# Antibody mutants against a predicted transcriptional regulator

The target is a predicted transcriptional regulator from the Terrabacteria group.

Target sequence: MQTSPTTQVKLGLRIKDLREERGLSQYACAPLLKVSRTYLADLECGRRNVSLARLASIAEGFGITLEELFKGL

Starting antibody Fv, numbered sequentially along each chain: VH: QVQLVQSGAEVKKPGASVKVSCKASGYTFTSRNMHWVRQAPGQGLEWIGYINPKDGRAYYNQKFKNRVTMTRDTSTSTAYMELSRLRSEDTAVYYCARPNRRRGRGLHNLAIWGQGTTLTVSS VL: DIQMTQSPSSLSASVGDRVTITCKASQSLLDDGRNYLNWYQQKPGKAPKLLIYAASNLQSGVPSRFSGSGSGTDFTLTISPVQAEDFATYYCQQSVYLTWTFGAGTKLELK

The two are predicted to dock like this:
């Protein structure tokens, strides 16, 4: 039996991918997304349930739309 | 054969502005950030900031935030750095540089450098 | 801002020597399991050249006599054996925080 990743895990991997594509460490990225470095680390590991307002802030910080943030989820 | 070719030397008076260009070739211009670093005569290296050429967002060293603007033209694969309200202490060689960021090669470095553009600011 | 303290500021060596240059960061450069510390060589009139990235990884085309070590706040560049073409200035540089900073440099001179 195979276990599928949760939506939180998939979103976390997507955010990590967007961060690394931009050449950012978690320390450098967190202020740009207006979150703490600890929150970003938890988010990337799928440990956070994220509000729509927070997701909009994250998309804005990356310079993308919410649609693009959810690409491939 | 990755290459960054910068514009020629500039001589400016205090209070003027300068715009330095950096034309990239041999890779997909939008795939990596472009950084700018300067070096005053006889001094060390000073990071100015970078631009993400994909979306045009720039991130500046706070020291320069009010005086520097980074832009790019994706159709010509060229990055630009404009420094305004020049002072004599802005006399330096200005470099563009690109990270080597690819899987298995490390992250967050300056692997490819332009030849440098000398700026002299004097009255 | 992260301060990067290199030592020594200069040193003299002969061809064949083992040379060690240190770099100390005012805060840890370790993030997500990686050390964001680079080493560069610069010869007069030339752009810097990347030698070591991520503390210990040798850049392609750089001779194996160059090596990097360390983690967190304390890092070392070792050149062994020193060759004639190695007389230059060496810079460490952190890229873990949004504002990148370089050390002041270490000048390696022929004895």
């Amino acid at each position: 039996m195979q276990t599928s990743p949760t939506t939180q895990v998939k979103l976390g991997l997507r955010i990590k991918d967007l961060r690394e594509e931009r050449g950012l460490s978690q320390y450098a990225c967190a202020p740009l997304l207006k979150v703490s470095r600890t929150y970003l680390a938890d988010l990337e590991c799928g440990r956070r349930n994220v509000s729509l307002a927070r997701l909009a802030s994250i998309a804005e910080g990356f310079g993308i739309t919410l649609e693009e943030l959810f690409k491939g989820l | 054969q990755v290459q960054l070719v910068q514009s020629g030397a500039e001589v400016k008076k205090p209070g003027a502005s300068v715009k330095v260009s950096c034309k990239a070739s041999g890779y997909t211009f939008t795939s990596r950030n472009m950084h700018w670093v300067r070096q005053a005569p006889g001094q060390g290296l000073e990071w100015i900031g970078y631009i993400n050429p994909k979306d045009g967002r720039a991130y500046y060293n706070q020291k320069f935030k009010n005086r520097v603007t980074m832009t790019r033209d994706t159709s010509t694969s060229t990055a630009y750095m404009e420094l305004s309200r020049l002072r004599s202490e802005d006399t330096a060689v200005y470099y563009c540089a690109r990270p080597n960021r690819r899987r298995g090669r490390g992250l967050h470095n300056l692997a490819i450098w332009g030849q440098g553009t000398t700026l002299t600011v004097s009255s | 801002d992260i301060q990067m303290t290199q030592s020594p500021s200069s040193l003299s060596a002969s061809v064949g020597d083992r040379v060690t240059i240190t770099c100390k960061a005012s805060q840890s450069l370790l993030d997500d399991g990686r050390n964001y510390l680079n080493w560069y060589q610069q010869k007069p009139g030339k752009a810097p050249k990347l030698l070591i990235y991520a503390a210990s990884n040798l850049q392609s085309g750089v001779p194996s006599r160059f090596s990097g070590s360390g983690s967190g706040t304390d890092f070392t560049l070792t050149i062994s054996p020193v060759q004639a073409e190695d007389f230059a200035t060496y810079y460490c540089q952190q890229s873990v925080y949004l504002t990148w900073t370089f050390g002041a440099g270490t000048k390696l001179e022929l004895k």

All structures and binding outcomes here are computer predictions, not measurements.

## The heavy and light loops around target Arg22 to Tyr27

Q: Heavy Asn33 grazes target Arg22, while light Val96 rests against target Tyr27 and hydrogen-bonds through its backbone to target Ser25. How does mutating heavy Asn33 to Arg and light Val96 to Leu change affinity?

A: It is predicted to lower it, so the starting design remains the parent. No reliable bound structure emerges. Repulsion between the new arginine and target Arg22 is plausible, but this mutant cannot separate the two mutations.

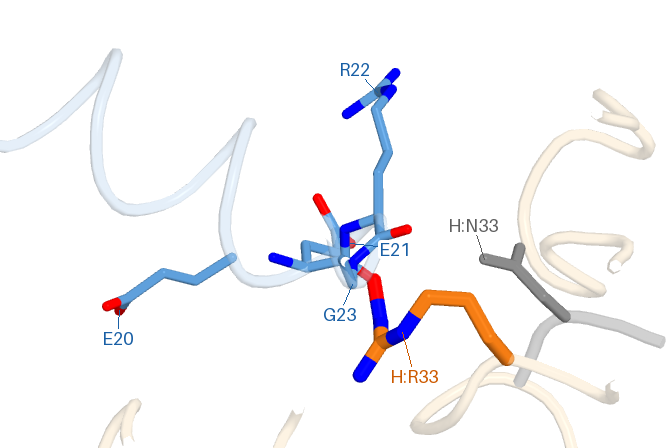
Heavy Asn33 to Arg, with the old side chain gray, the new one orange, and target Glu20 to Gly23 blue. Throughout, dashed lines are the polar contacts of just the one model drawn; the text goes by what most predictions agree on, which may be fewer bonds.

Q: Light Asp32 forms a salt bridge with target Lys16 and touches target Gln26, but lies near the like charge of target Glu44. Is binding preserved, improved or reduced following light Asp32 to Tyr?

A: Reduced, in the prediction, and the parent stays. The antibody cannot be placed with confidence. Losing the salt bridge probably costs more than relieving the repulsion gains.

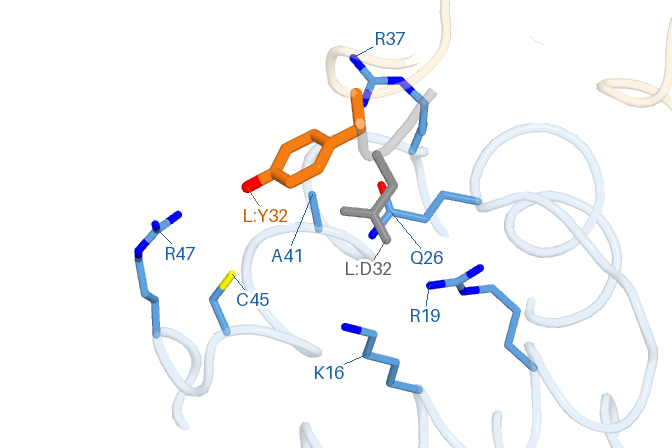
Light Asp32 to Tyr, with target residues including Lys16, Arg19 and Gln26.

Q: Heavy Arg101 has no lasting contact with the target. Does binding rise after heavy Arg101 to Lys?

A: No, predicted binding stays about flat, and Arg101 is kept. Lysine makes no lasting contact either, so exchanging these positive side chains seems to matter little.

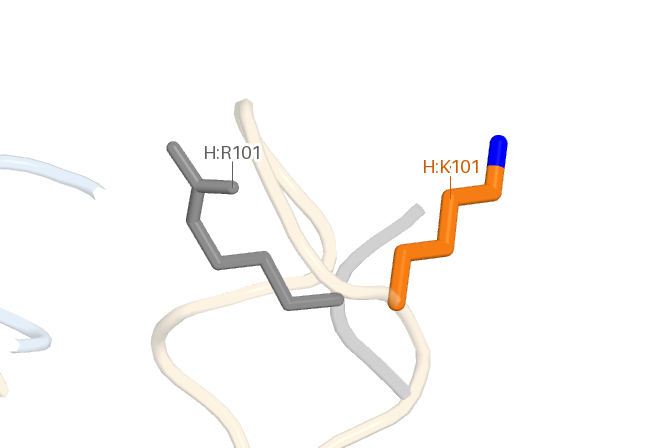
Heavy Arg101 to Lys, with the old binder laid onto the new pose and no target residue near enough to draw.

Q: Heavy Asn52 just brushes target Arg22, and light Val96 meets target Ser25 and Tyr27. Would heavy Asn52 to Leu with light Val96 to Phe be an upgrade?

A: No, a predicted downgrade, and neither is kept. The bound arrangement is uncertain. Phenylalanine may crowd target Tyr27, though the loss of a polar side chain at heavy 52 could also be responsible.

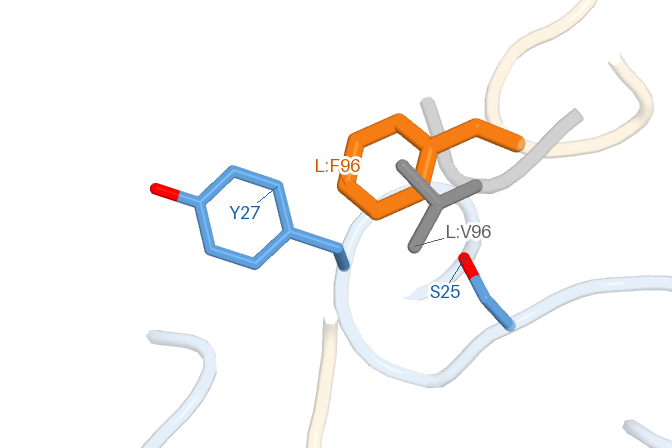
Light Val96 to Phe beside target Ser25 and Tyr27.

Q: Heavy Gly106 has no steady partner on the target, while light Val96 contacts target Ser25 and Tyr27. How do heavy Gly106 to Leu and light Val96 to Leu together change affinity?

A: They are predicted to raise it, and this mutant becomes the parent. Heavy Leu106 reaches target Gly23, and light Leu96 keeps valine's contacts, although light Asp31 loses its hydrogen bond to the target Gln26 backbone. Added nonpolar contact is a likely reason, but neither mutation can take sole credit.

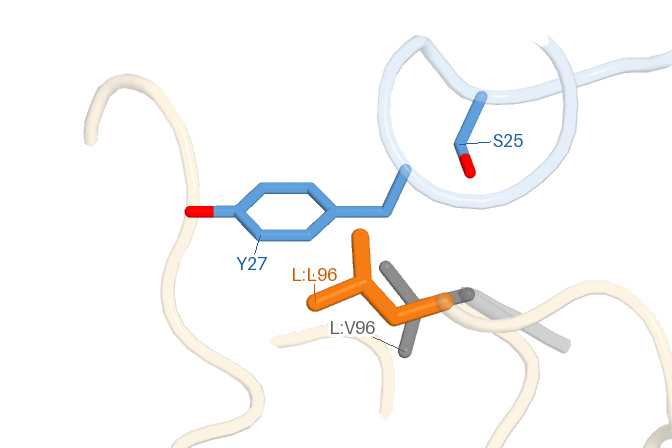
Light Val96 to Leu beside target Ser25 and Tyr27.

Q: Heavy Asn33 skims target Arg22 and Gly23, and light Asp31 lies against target Tyr27. Is binding preserved, improved or reduced following heavy Asn33 to Tyr with light Asp31 to Arg?

A: Greatly reduced, by prediction, so both are dropped. No dependable complex results. Tyrosine may be too bulky, and arginine reverses a charge that paired with target Arg37 in the starting design; either could hurt.

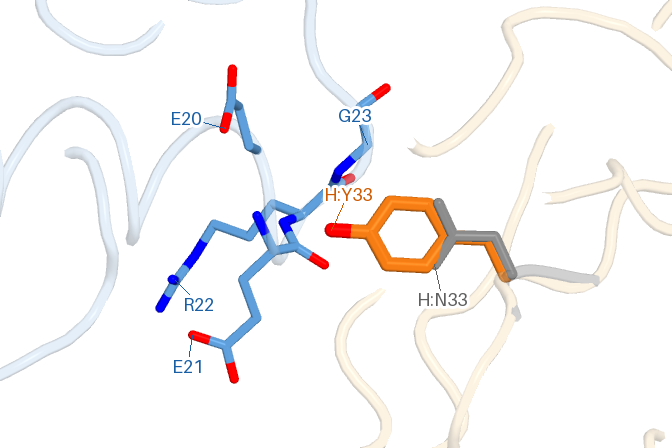
Heavy Asn33 to Tyr, laid onto the earlier design's pose, with target Glu20 to Gly23.

Q: Light Leu96 leans on target Tyr27, its backbone hydrogen-bonded to target Ser25. Does binding rise after light Leu96 to Lys?

A: No, predicted binding falls sharply, and leucine stays. The mutant has no convincing placement. A charged side chain is probably costly to shield from water where a nonpolar one met the ring.

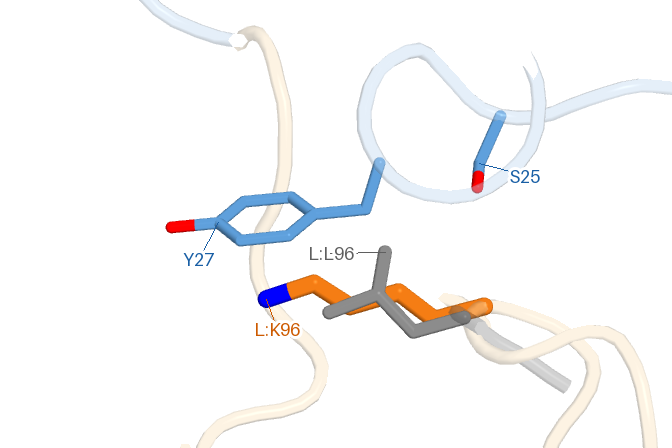
Light Leu96 to Lys beside target Ser25 and Tyr27.

## Heavy CDR-H2 and its surroundings

Q: Heavy Arg57 hydrogen-bonds to the backbone of target Phe62 and Gly63 and touches Gly63, close to the like charge of target Arg22. Light Leu96 contacts target Ser25 and Tyr27. Would heavy Arg57 to Lys with light Leu96 to Phe be an upgrade?

A: No, a large predicted downgrade, leaving the parent unchanged. There is no reliable structure to inspect. Phenylalanine at light 96 again accompanies a loss, which suggests crowding, but lysine may also fail to reproduce arginine's hydrogen bonds.

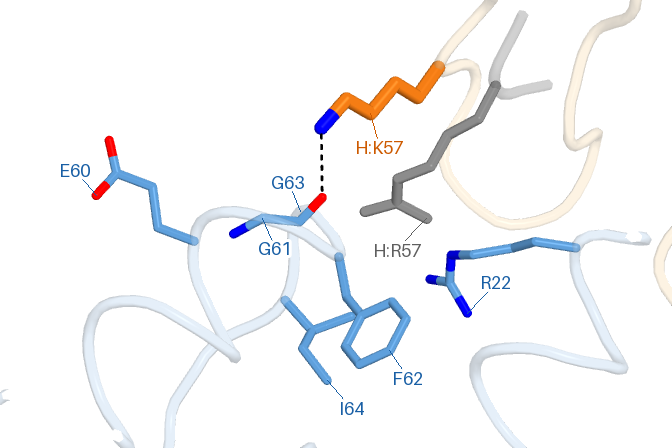
Heavy Arg57 to Lys, with target Arg22 and Glu60 to Ile64.

Q: Heavy Tyr59 sits against target Leu32. How does heavy Tyr59 to Gln change affinity?

A: It is expected to leave it about unchanged, and tyrosine is retained. Glutamine still touches target Leu32, suggesting that this contact does not require a ring.

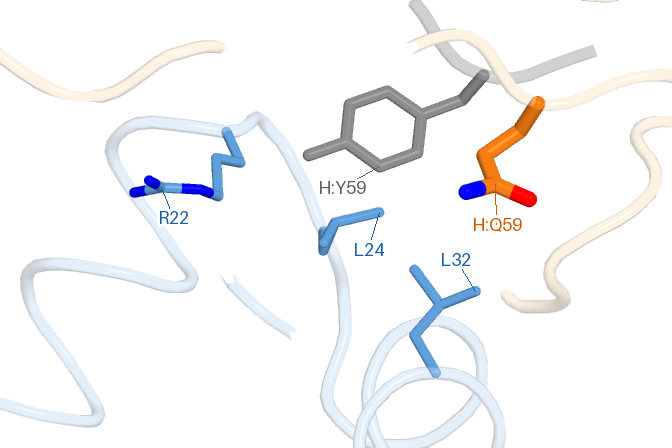
Heavy Tyr59 to Gln, with target Arg22, Leu24 and Leu32.

Q: Heavy Arg57 holds the backbone of target Phe62 and Gly63 despite nearby target Arg22. Is binding preserved, improved or reduced following heavy Arg57 to Ile?

A: Roughly preserved, as modelled, and the parent stays. Isoleucine gives up the hydrogen bonds but still touches target Gly63, and heavy Asp55 gains a salt bridge with target Arg22. Better charge pairing seems to offset the loss.

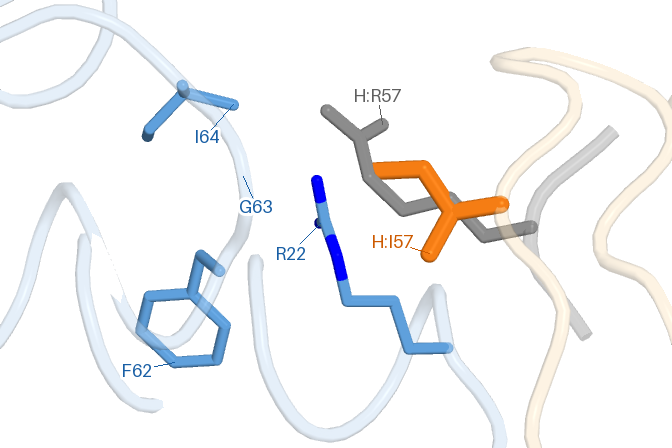
Heavy Arg57 to Ile, with target Arg22, Phe62, Gly63 and Ile64.

Q: The parent still has heavy Arg57 bonded to target Phe62 and Gly63. Does binding rise after heavy Arg57 to Gln?

A: No, it is predicted to fall, so arginine remains. Glutamine makes no stable contact, and heavy Lys54 loses its salt bridge with target Glu21. Unlike isoleucine, it apparently brings nothing to replace arginine's bonds.

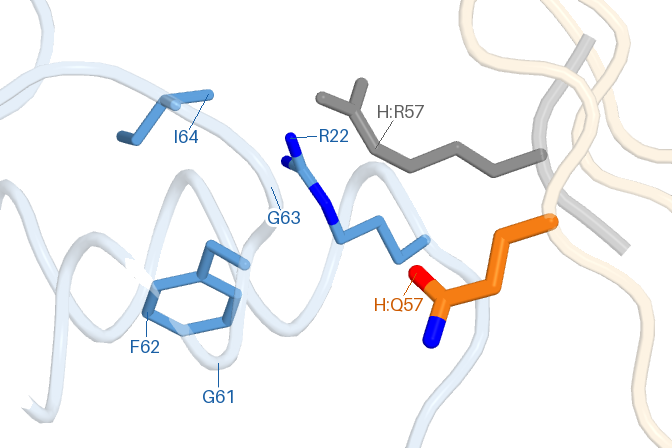
Heavy Arg57 to Gln, with target Arg22 and Gly61 to Ile64.

Q: Heavy Tyr59 contacts target Leu32. Suppose the mutation is heavy Tyr59 to Met. Is that an upgrade?

A: No, a computed downgrade, and it is set aside. The binding geometry is uncertain, and the contacts do not explain why glutamine is tolerated while methionine is not.

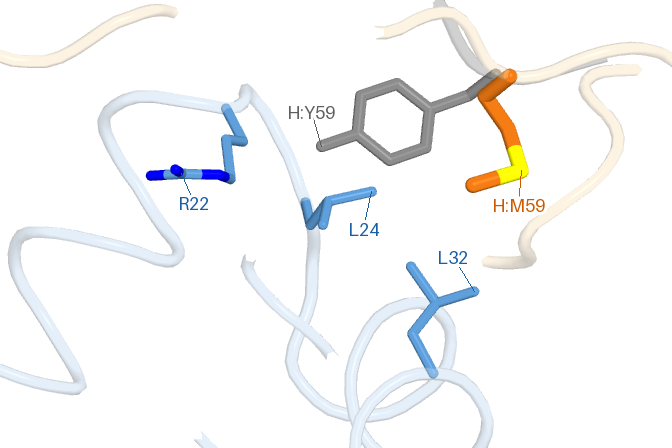
Heavy Tyr59 to Met, with target Arg22, Leu24 and Leu32.

## Heavy CDR-H1 and light CDR-L3

Q: Heavy Asn33 makes only glancing contact with target Arg22 and Gly23. How does heavy Asn33 to Tyr alone change affinity?

A: It is predicted to lower it greatly, and asparagine stays. No trustworthy complex forms. Tyrosine is thus harmful without any change at light 31, perhaps because there is little room beside the target backbone.

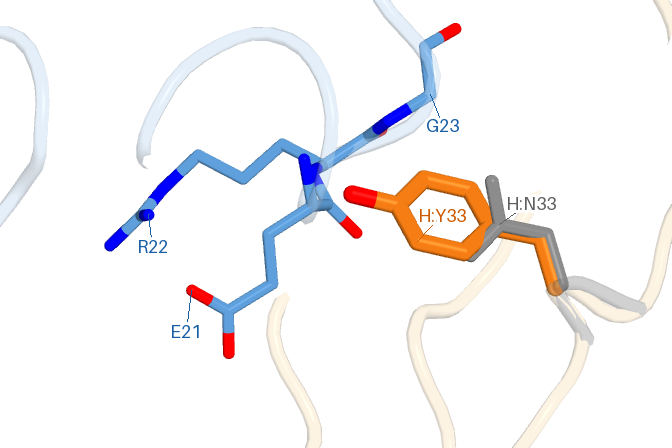
Heavy Asn33 to Tyr, laid onto the earlier design's pose, with target Glu21, Arg22 and Gly23.

Q: Light Leu96 meets target Ser25 and Tyr27. Is binding preserved, improved or reduced following light Leu96 to Trp?

A: Sharply reduced, in the prediction, so leucine is kept. The antibody finds no clear placement. Together with the phenylalanine mutants, this suggests that the site suits a modest aliphatic side chain better than a large ring.

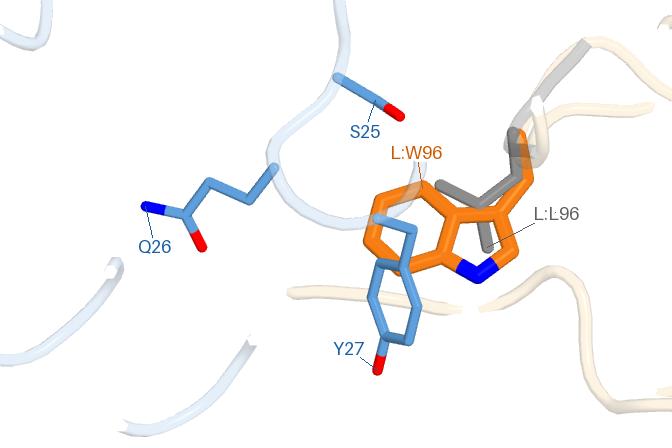
Light Leu96 to Trp, laid onto the earlier design's pose, with target Ser25, Gln26 and Tyr27.

Q: Light Tyr97 lies against target Tyr27. Does binding rise after light Tyr97 to Asp?

A: Yes, predicted binding rises greatly, and this mutant becomes the parent. Light Asp97 still touches target Tyr27, which gains a hydrogen bond from light Gln27. Light Asp31 trades its contact with that ring for a hydrogen bond to the target Gln26 backbone, and heavy Leu106 bonds backbone to backbone with target Glu20. The smaller side chain may let both chains settle into a better fit, though its charge could also contribute.

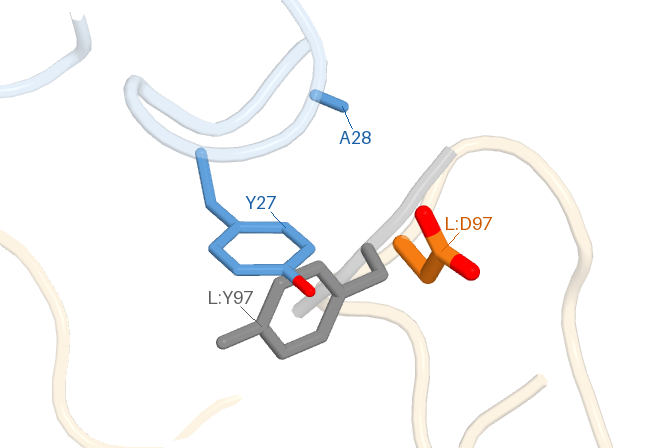
Light Tyr97 to Asp beside target Tyr27 and Ala28.

## Heavy CDR-H3 along target Glu20 to Ser25

Q: Heavy Leu106 covers target Arg22 and Gly23 and shares a backbone hydrogen bond with target Glu20. Would heavy Leu106 to Arg be an upgrade?

A: No, a predicted downgrade, and leucine remains. Arginine hydrogen-bonds to the backbone of target Glu20 and Glu21 and touches Glu21. However, heavy Arg105 loses its packing against target Glu20, as do heavy His108 against target Ser25 and light Asp31 against target Gln26. The new bonds seem to come at the expense of the wider fit.

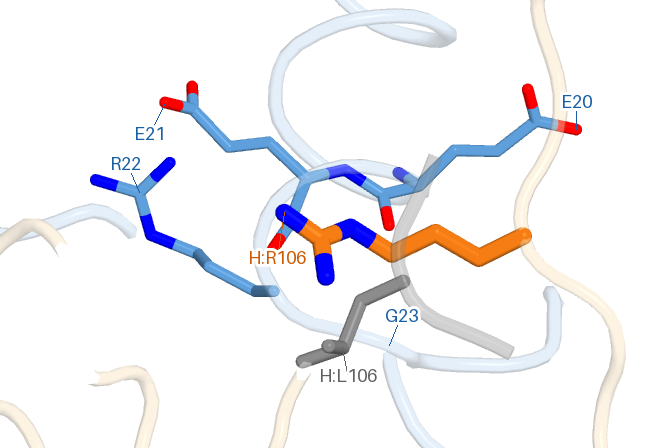
Heavy Leu106 to Arg, with target Glu20 to Gly23.

Q: Heavy His108 hydrogen-bonds to the target Gly23 backbone and lies along target Gly23, Leu24 and Ser25. How does heavy His108 to Asn change affinity?

A: It is predicted to raise it, making this mutant the parent. Asparagine keeps only the bond and contact with target Gly23. Heavy Arg105 gains a salt bridge with target Glu20, despite nearing the positive target Arg19, and light Asp31 now touches target Ser25. A compact polar side chain probably preserves the hydrogen bond while letting the loop adjust.

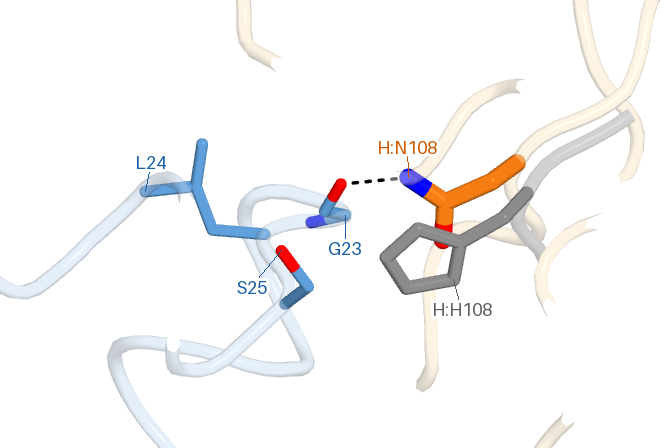
Heavy His108 to Asn, with target Gly23, Leu24 and Ser25.

Q: Heavy Asn33 grazes target Arg22, and heavy Asn108 touches target Gly23 and bonds to its backbone. Is binding preserved, improved or reduced following heavy Asn33 to Trp with heavy Asn108 to Ile?

A: Reduced, as computed, and neither is kept. Heavy Trp33 reaches target Leu24, heavy Leu107 meets target Glu21, and heavy Ile108 touches target Gly23 without the hydrogen bond. Heavy Arg101 and Leu106 lose their bonds to the backbone of target Glu21 and Glu20, respectively. Extra packing, and relief of the repulsion between heavy Arg105 and target Arg19, apparently cannot repay these losses, though the blame cannot be divided between the mutations.

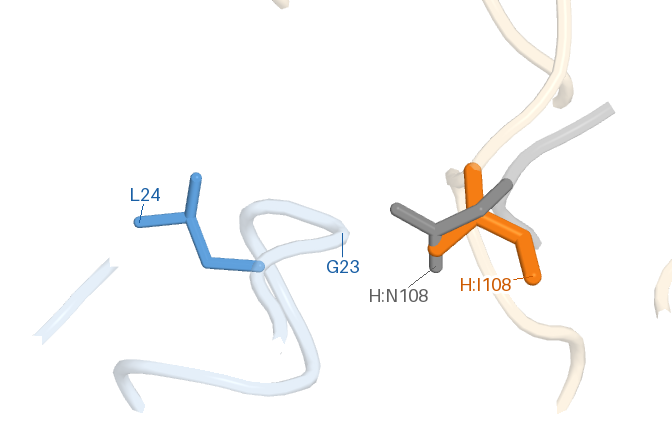
Heavy Asn108 to Ile beside target Gly23 and Leu24.

## The whole interface

The best design carries heavy Gly106 to Leu, heavy His108 to Asn, light Val96 to Leu and light Tyr97 to Asp. It is predicted to bind far better than the start, with a confidently modelled interface.

Its sequence: VH: QVQLVQSGAEVKKPGASVKVSCKASGYTFTSRNMHWVRQAPGQGLEWIGYINPKDGRAYYNQKFKNRVTMTRDTSTSTAYMELSRLRSEDTAVYYCARPNRRRGRLLNNLAIWGQGTTLTVSS VL: DIQMTQSPSSLSASVGDRVTITCKASQSLLDDGRNYLNWYQQKPGKAPKLLIYAASNLQSGVPSRFSGSGSGTDFTLTISPVQAEDFATYYCQQSLDLTWTFGAGTKLELK

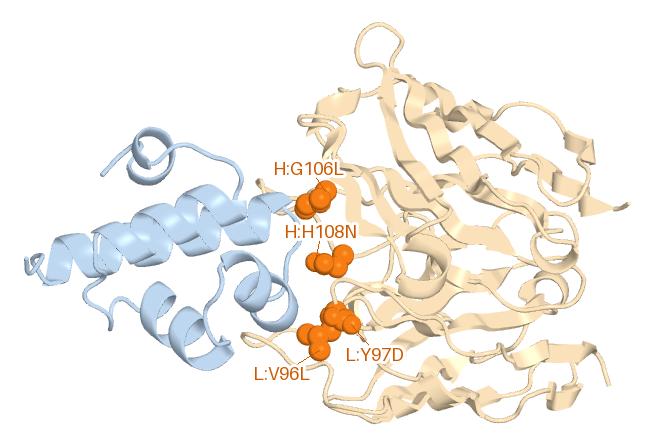
The final complex, with the target pale blue, the binder pale orange, and side chains that differ from the start as orange spheres.

The predictions favor a binder that follows the target from Glu20 to Ala28, across a short loop between helices. Heavy CDR-H3 holds one end largely through the target's backbone. It does best with nonpolar leucine at heavy 106, over target Arg22 and Gly23, and a small hydrogen-bonding residue at heavy 108. Heavy Arg105 pairs with target Glu20, and heavy Arg101 bonds to the target Glu21 backbone.

Around target Tyr27, the predictions favor a modest aliphatic side chain at light 96 and aspartate over tyrosine at light 97, supported by light Gln27 and by light Leu98 against target Ala28 and Leu32. Acidic light CDR-L1 residues complement the target's positive charges: light Asp31 pairs with target Arg37, and light Asp32 with target Lys16 and Arg19.

The modelled outcomes argue against bulky replacements for heavy Asn33, lysine or large rings at light 96, arginine at heavy 106, and giving up those CDR-L1 aspartates, although some of this evidence comes only from paired mutations. Heavy CDR-H2 offers selective tolerance without predicted gain: position 57 accepts isoleucine but not glutamine, and position 59 accepts glutamine but not methionine.